The target was a SnoaL-like domain-containing protein from Tulasnella sp. JGI-2019a.

Target sequence: MAQSLATQEIASLKSNLVTLEDVRGLAKDMENGNMKRVFEECIDENVEWTFSPPADGTLGKTHPLAGVYTSRDQVLNEALAPFHARFTERWLKFETMDIFFQPSQMNDPSEHHLTKATLQMKGSAVLKKNGQNWCTHSVYIMHFDNQTKKVVKIMAYHDTAAINQVFED

Starting nanobody, numbered sequentially rather than by an antibody scheme: QVQLQESGGGLVQAGGSLRLSCAASAALSSLYVMGWYRQAPGKERAAAAAATYSGITYAADSVKGRFTISRDNAKNTVYLQMNSLKPEDTAVYYCAAEHILDPEENYWGQGTQVTVSS

Backbone model:
Amino acid sequence: MAQSLATQEIASLKSNLVTLEDVRGLAKDMENGNMKRVFEECIDENVEWTFSPPADGTLGKTHPLAGVYTSRDQVLNEALAPFHARFTERWLKFETMDIFFQPSQMNDPSEHHLTKATLQMKGSAVLKKNGQNWCTHSVYIMHFDNQTKKVVKIMAYHDTAAINQVFED
Amino acid sequence: QVQLQESGGGLVQAGGSLRLSCAASAALSSLYVMGWYRQAPGKERAAAAAATYSGITYAADSVKGRFTISRDNAKNTVYLQMNSLKPEDTAVYYCAAEHILDPEENYWGQGTQVTVSS
Repeated sequence: MAQSLATQEIASLKSNLVTLEDVRGLAKDMENGNMKRVFEECIDENVEWTFSPPADGTLGKTHPLAGVYTSRDQVLNEALAPFHARFTERWLKFETMDIFFQPSQMNDPSEHHLTKATLQMKGSAVLKKNGQNWCTHSVYIMHFDNQTKKVVKIMAYHDTAAINQVFED
Repeated sequence: QVQLQESGGGLVQAGGSLRLSCAASAALSSLYVMGWYRQAPGKERAAAAAATYSGITYAADSVKGRFTISRDNAKNTVYLQMNSLKPEDTAVYYCAAEHILDPEENYWGQGTQVTVSS
């Protein structure tokens, strides 16, 4: 009984794990502009979203997006919406450059509830202020909760000079 | 899905003030931009003023300095303070909003009449 229950628990944890195909699906939704589905179905309401560099241990704000946002609503309203308001497009056009997937390790209790992946993305759009093409390369380090399959933590690294260009007059 | 209800329109003499209100049936954090279009008799509907949830504002040149947008997030309401009103401000004012995630999801109110007499 106890051995059988432990075996069922391990099998259940493995069947719930976020897979590379789940991460590829997220990246494809970003590429296709399905951002409502990305945010509503893939991003946890209480996501911790950092635009690097963060405040503590940081050089201070080197670009207008920098900091830690502690909910989906906060990052959308305080960072992403003001940022995207500077472009003719509502969302960047994303291209997936690479995906680095780290499978959850079942024999490490501190790791079994999360799966980690990193998306290397190119984002492009047209600036409203001058009509010029703009692009950046970004790295999104993502932590997925294996029970909900939603992203609970994002650490975003961008070209800060490119971000500053968006906000310059 | 999201319903917008305007109020505060009416008749006012030139130089006077009015405050329009637009109450939304959803949290303002779910709306990317919210504001007013206006349509004068015989004219096309045109943007007057708008604001994002984060406080970035837009205003037509004809109303800059006279119209001010504010919000009360607890009441899901956006206000348009209209000062120094002119007869050419006479129009039906429509509250409009765009969904924060989907630019093709747009919501409109029924409109409120503003009439500015000389």

All structures and binding changes described here were computed, and none was measured.

The first mutant combined S54F in CDR2 with L101I in CDR3. S54 had rested on target P82, while L101 lay among target K36, F39, E40, L76 and W91. Predicted binding was essentially unchanged, and the starting design remained the current lead. F54 spread over target A81, P82 and A85. I101 exchanged target E40 for M35 and kept its backbone hydrogen bond to W91, but binder I100 lost touch with target L76. The gains and losses may have cancelled.

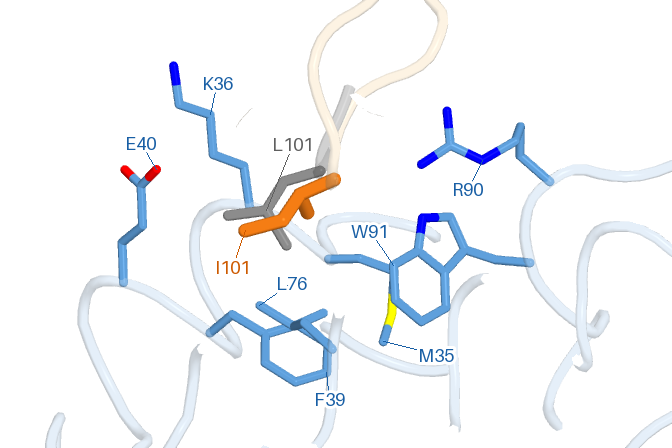
L101I beside target M35, K36, F39, L76 and W91, with the old side chain gray, the new one orange and target residues blue. Throughout, dashed lines are the polar contacts of just the one model drawn; only those that persist from model to model count as bonds in the text.

Y32R in CDR1 was paired with P103D in CDR3. Y32 had touched target A81, A85 and R90 and hydrogen-bonded to the A85 backbone, and P103 had leaned on target R90. The pair was predicted to weaken binding greatly and was dropped. No reliable complex emerged. Losing either the aromatic ring or the rigid proline could have been responsible.

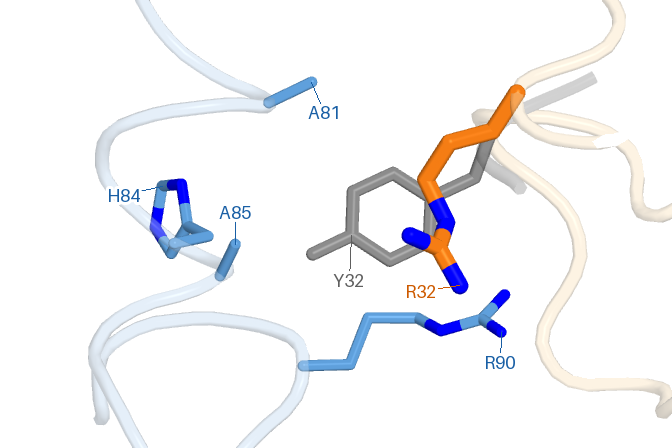
Y32R near target A81, H84, A85 and R90.

H99E and I100Y changed adjacent CDR3 residues. H99 had contacted target K36, I100 had contacted target L76, and both made backbone hydrogen bonds to target R90. This mutant ranked worse and was not kept. Its placement on the target was uncertain, so contacts could not show whether the added charge or the larger ring was at fault.

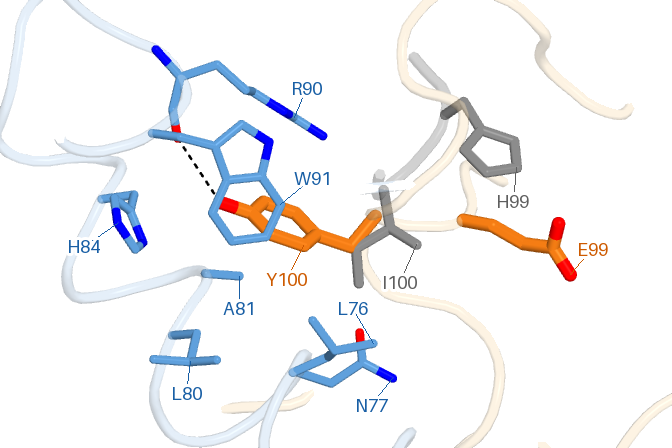
H99E and I100Y with target L76, A81, R90 and W91.

P103G, made alone, removed the CDR3 proline ring that lay against target R90. Predicted binding was much weaker, and the proline stayed. The mutant had no dependable binding geometry. Proline restricts the backbone whereas glycine frees it, so P103 probably helped hold the loop in shape as well as supplying a contact.

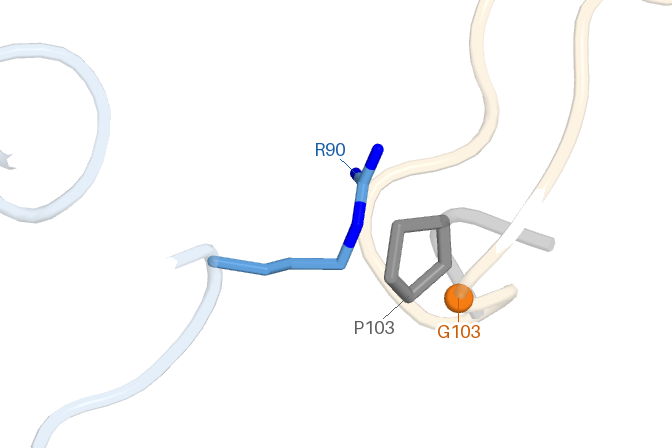
P103G beside target R90.

Another CDR3 mutant joined H99E to E105Y. H99 had touched target K36 and bonded through its backbone to R90, while E105 formed a salt bridge with that same lysine. The combination was computed to be highly unfavorable and was set aside. No trustworthy structure resulted. Tyrosine could not supply the lost charge, and a glutamate at 99 apparently did not make up for it, though the two effects were not separated.

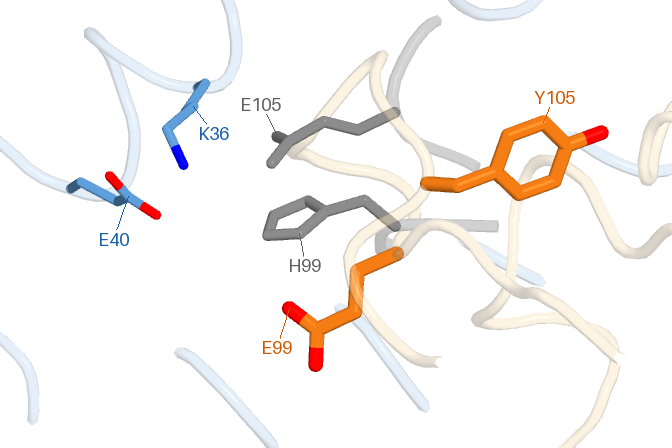
H99E and E105Y near target K36 and E40.

Y58F in CDR2 and N106D in CDR3 altered residues that had no consistent contact with the target. Together they were predicted to strengthen binding greatly, and this mutant became the current lead. F58 settled on target A85, and D106 formed a salt bridge with target R90. The nanobody also shifted, bringing its T52 onto target P82 and its K64 into a salt bridge with target D169. Binder S30 took over from S29 in bonding to target N77, and binder Y32 left target A81 and R90. An acid plausibly suited the arginine, and a ring without its hydroxyl the small nonpolar alanine, but this comparison could not divide the credit.

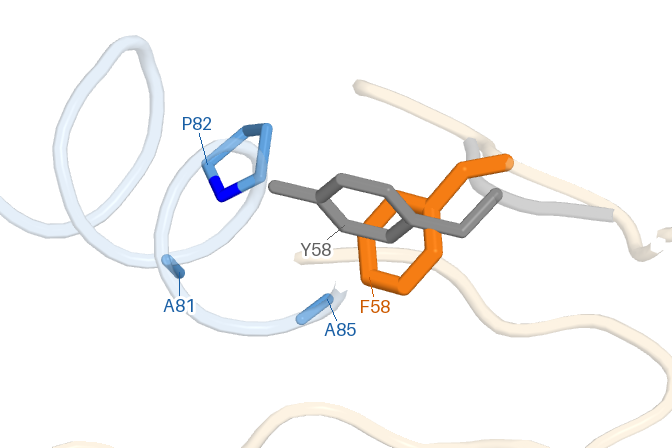
Y58F near target A81, P82 and A85, with the old binder laid onto the new pose.

D106Q then put a neutral amide in place of the CDR3 acid paired with target R90. It ranked far worse than the current lead, so D106 was retained. Q106 made no lasting contact, and the nanobody moved, losing the hold of its T52 and I56 on target P82 and its S30 bond to target N77. Binder Y32 returned to target A81 and R90. Since F58 was still present, the aspartate appeared important in its own right, probably because its charge anchored the new orientation.

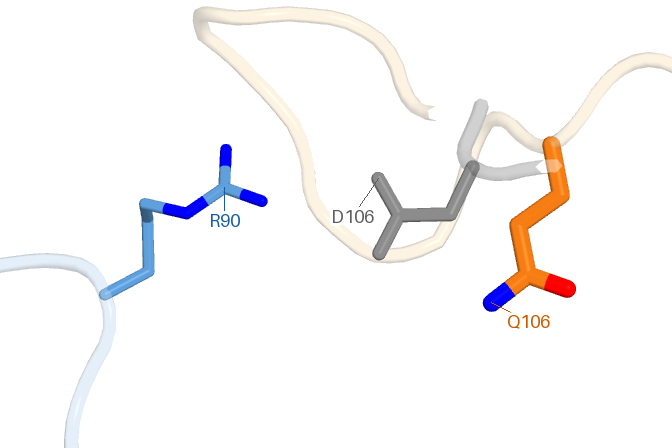
D106Q beside target R90.

H99E was next combined with D102W, also in CDR3. In the current lead, H99 made a backbone hydrogen bond to target R90 and D102 lay against target K36. The substitutions were predicted to be very harmful, and neither was kept. W102 still met the lysine, but E99 only grazed the arginine, and a shift in position separated binder S30 from target N77 and binder I100 from target L76. Removing an acid beside a lysine may have been costly. Every mutant containing H99E had also ranked worse, although it was never tested alone.

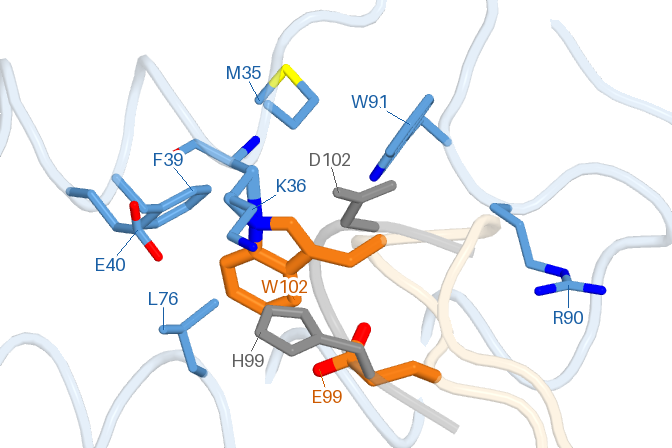
D102W and H99E with target K36, F39, L76, R90 and W91.

S54N changed a CDR2 serine that now sat against target N77. Predicted binding was stronger, and the mutant became the current lead. N54 itself only brushed target N77 and E78. Elsewhere, binder V33 reached target A85, binder T57 made a backbone hydrogen bond to target R86, and the backbones of binder D61 and target K129 bonded to each other. The links from binder S30 to target N77 and from binder E105 to target K36 were lost. The asparagine's own contacts did not explain the gain, which may have come from these wider adjustments.

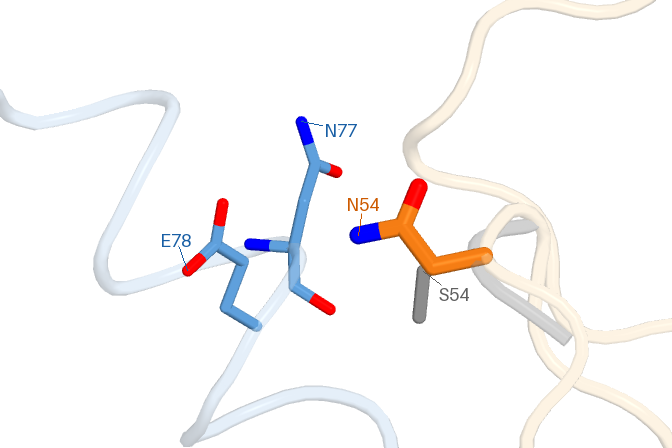
S54N near target N77 and E78, with the old binder laid onto the new pose.

V33I in CDR1 and I100Y in CDR3 enlarged two nonpolar residues. V33 had touched target A85, and I100 had sat against target L76 and A81. The mutant ranked far worse and was discarded. It could not be placed with confidence. Crowding against the target's helical surface was a plausible cause, consistent with the earlier I100Y mutant, but neither substitution was isolated.

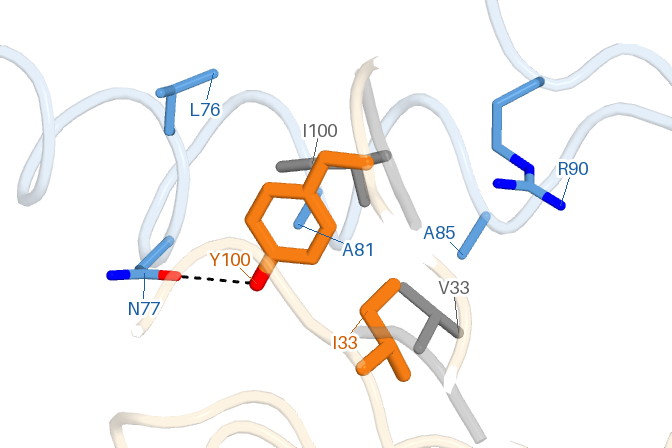
I100Y and V33I with target L76, A81, A85 and R90.

L31T in CDR1 came with H99W in CDR3. L31 had rested on target L76, and H99 still bonded through its backbone to target R90. Binding was predicted to be much weaker, leaving the current lead in place. T31 touched target L76 and N77, while W99 kept the backbone bond and reached target K36. Binder I100 gained target L80, but binder D102 lost its salt bridge to target K36 and binder T52 left target A81. The tryptophan may have disturbed that charge pair, or threonine may have covered the target leucine less well.

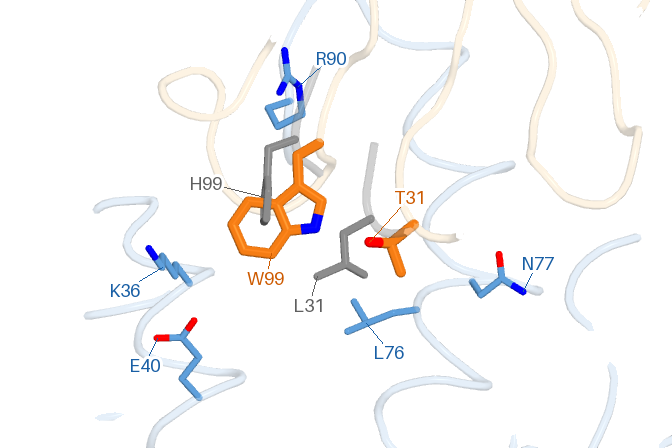
L31T and H99W with target K36, L76, N77 and R90.

I56N replaced a CDR2 isoleucine that lay on target P82. This was computed to be strongly unfavorable, and the current lead stood. No well-defined complex was obtained, so the cause was unclear, although a polar amide would ordinarily cover a proline ring less effectively than isoleucine.

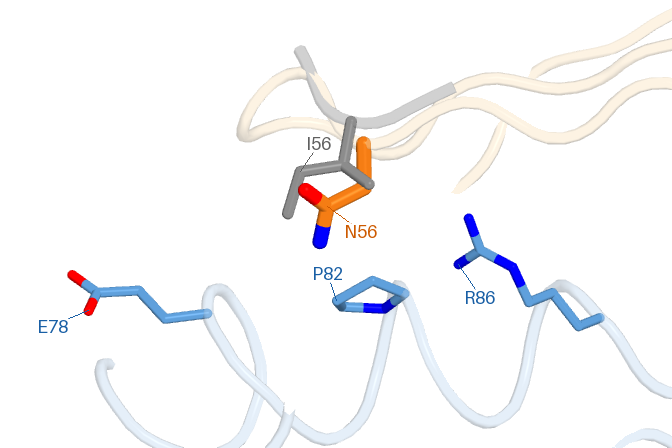
I56N near target E78, P82 and R86, with the mutant laid onto the earlier design's pose.

I56N was then made together with H99N, changing both the CDR2 contact with target P82 and the CDR3 residue whose backbone bonded to target R90. The pair was predicted to be helpful and became the current lead. N56 stayed on target P82 and added a hydrogen bond to R86, while N99 preserved the backbone bond. Binder K64 lost its salt bridge to target D169. Because I56N alone had ranked far worse, H99N made the difference in this background, though its unchanged contact did not reveal why. A smaller residue at 99 may have let the nanobody sit so that N56 could reach the arginine. H99N was not tested alone.

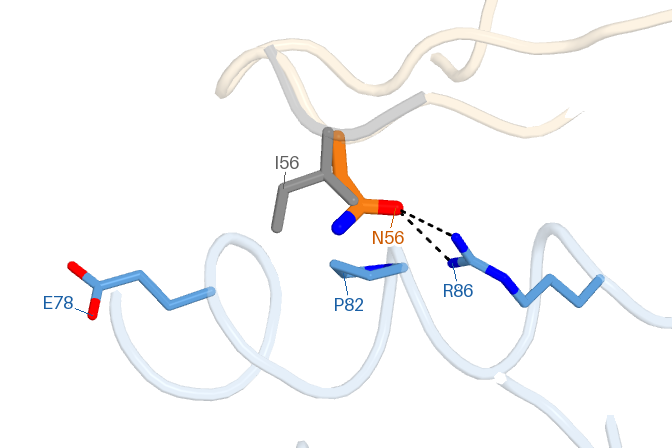
I56N beside target E78, P82 and R86.

N99W exchanged that new CDR3 asparagine, with its backbone bond to target R90, for tryptophan. The substitution was predicted to weaken binding sharply, and N99 was kept. The mutant found no convincing position on the target. Together with the earlier H99W mutant, this suggested that a bulky side chain was poorly tolerated here, even though the contact ran through the backbone.

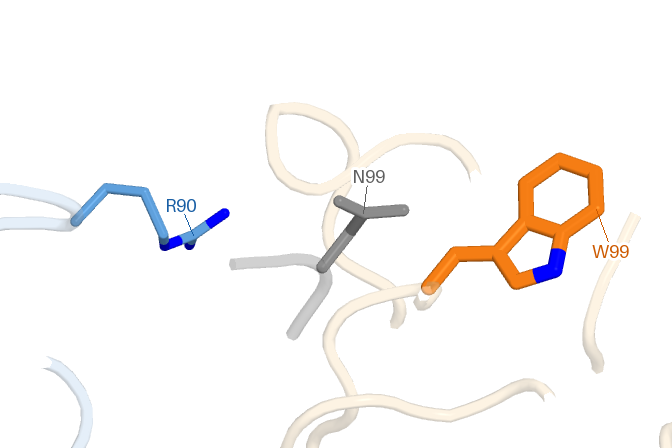
N99W near target R90, with the mutant laid onto the earlier design's pose.

F58E in CDR2 and I100Q in CDR3 made two hydrophobic positions polar. F58 had contacted target A85, R86 and K128, and I100 had contacted target L76, A81 and W91. The mutant ranked far worse and was not carried forward. Its binding geometry was unresolved. Lost nonpolar packing at either site probably outweighed any attraction between the glutamate and the nearby basic target residues.

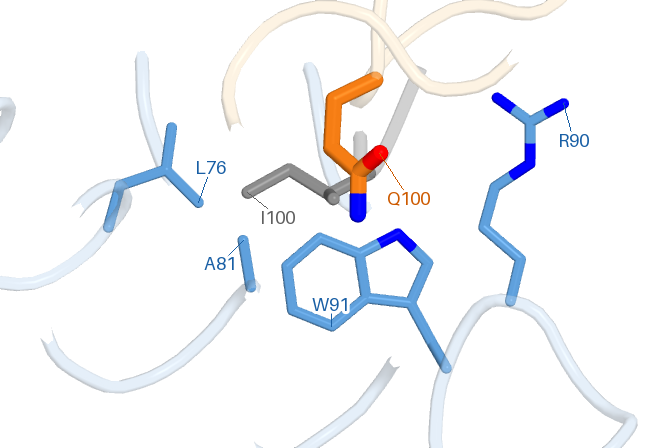
I100Q with target L76, A81, R90 and W91.

The best design overall carried S54N, I56N, Y58F, H99N and N106D. Its predicted binding was far stronger than that of the starting nanobody, and its interface was modelled with confidence.

Final sequence: QVQLQESGGGLVQAGGSLRLSCAASAALSSLYVMGWYRQAPGKERAAAAAATYNGNTFAADSVKGRFTISRDNAKNTVYLQMNSLKPEDTAVYYCAAENILDPEEDYWGQGTQVTVSS

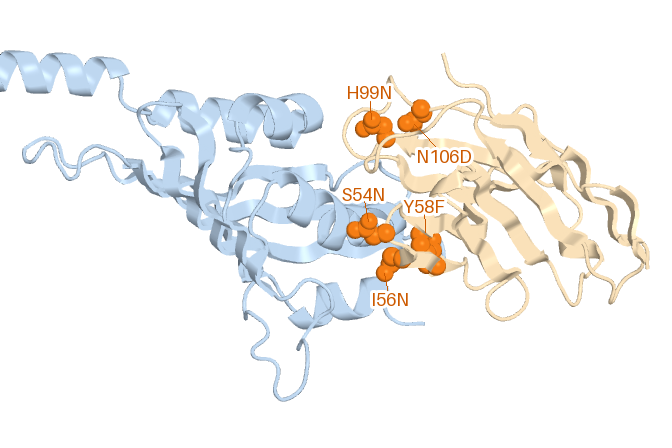
The whole final complex, with the target pale blue, the binder pale orange and the side chains that differ from the start as orange spheres.

Overall, the predictions favored a binder that combined nonpolar packing with acids placed against the target's basic residues. Target R90 was central, meeting binder E98 and D106 through salt bridges, N99 through the backbone and P103 through packing. Single substitutions gave the clearest support to aspartate at 106, proline at 103 and a compact residue at 99. Binder I100 and L101 supplied aliphatic side chains for the patch formed by target M35, F39, L76, A81 and W91, with isoleucine apparently tolerated at 101. Binder L31 also covered target L76, and binder D102 paired with target K36.

In CDR2, the favored combination put phenylalanine at 58 against target A85, R86 and K128, with asparagine at 54 and, only alongside N99, at 56. The predictions argued directly against glycine at 103, glutamine at 106 and tryptophan at 99. On the weaker evidence of paired substitutions, they also disfavored glutamate at 99, tyrosine or glutamine at 100, a charge at 32 or 58, and loss of the acid at 102.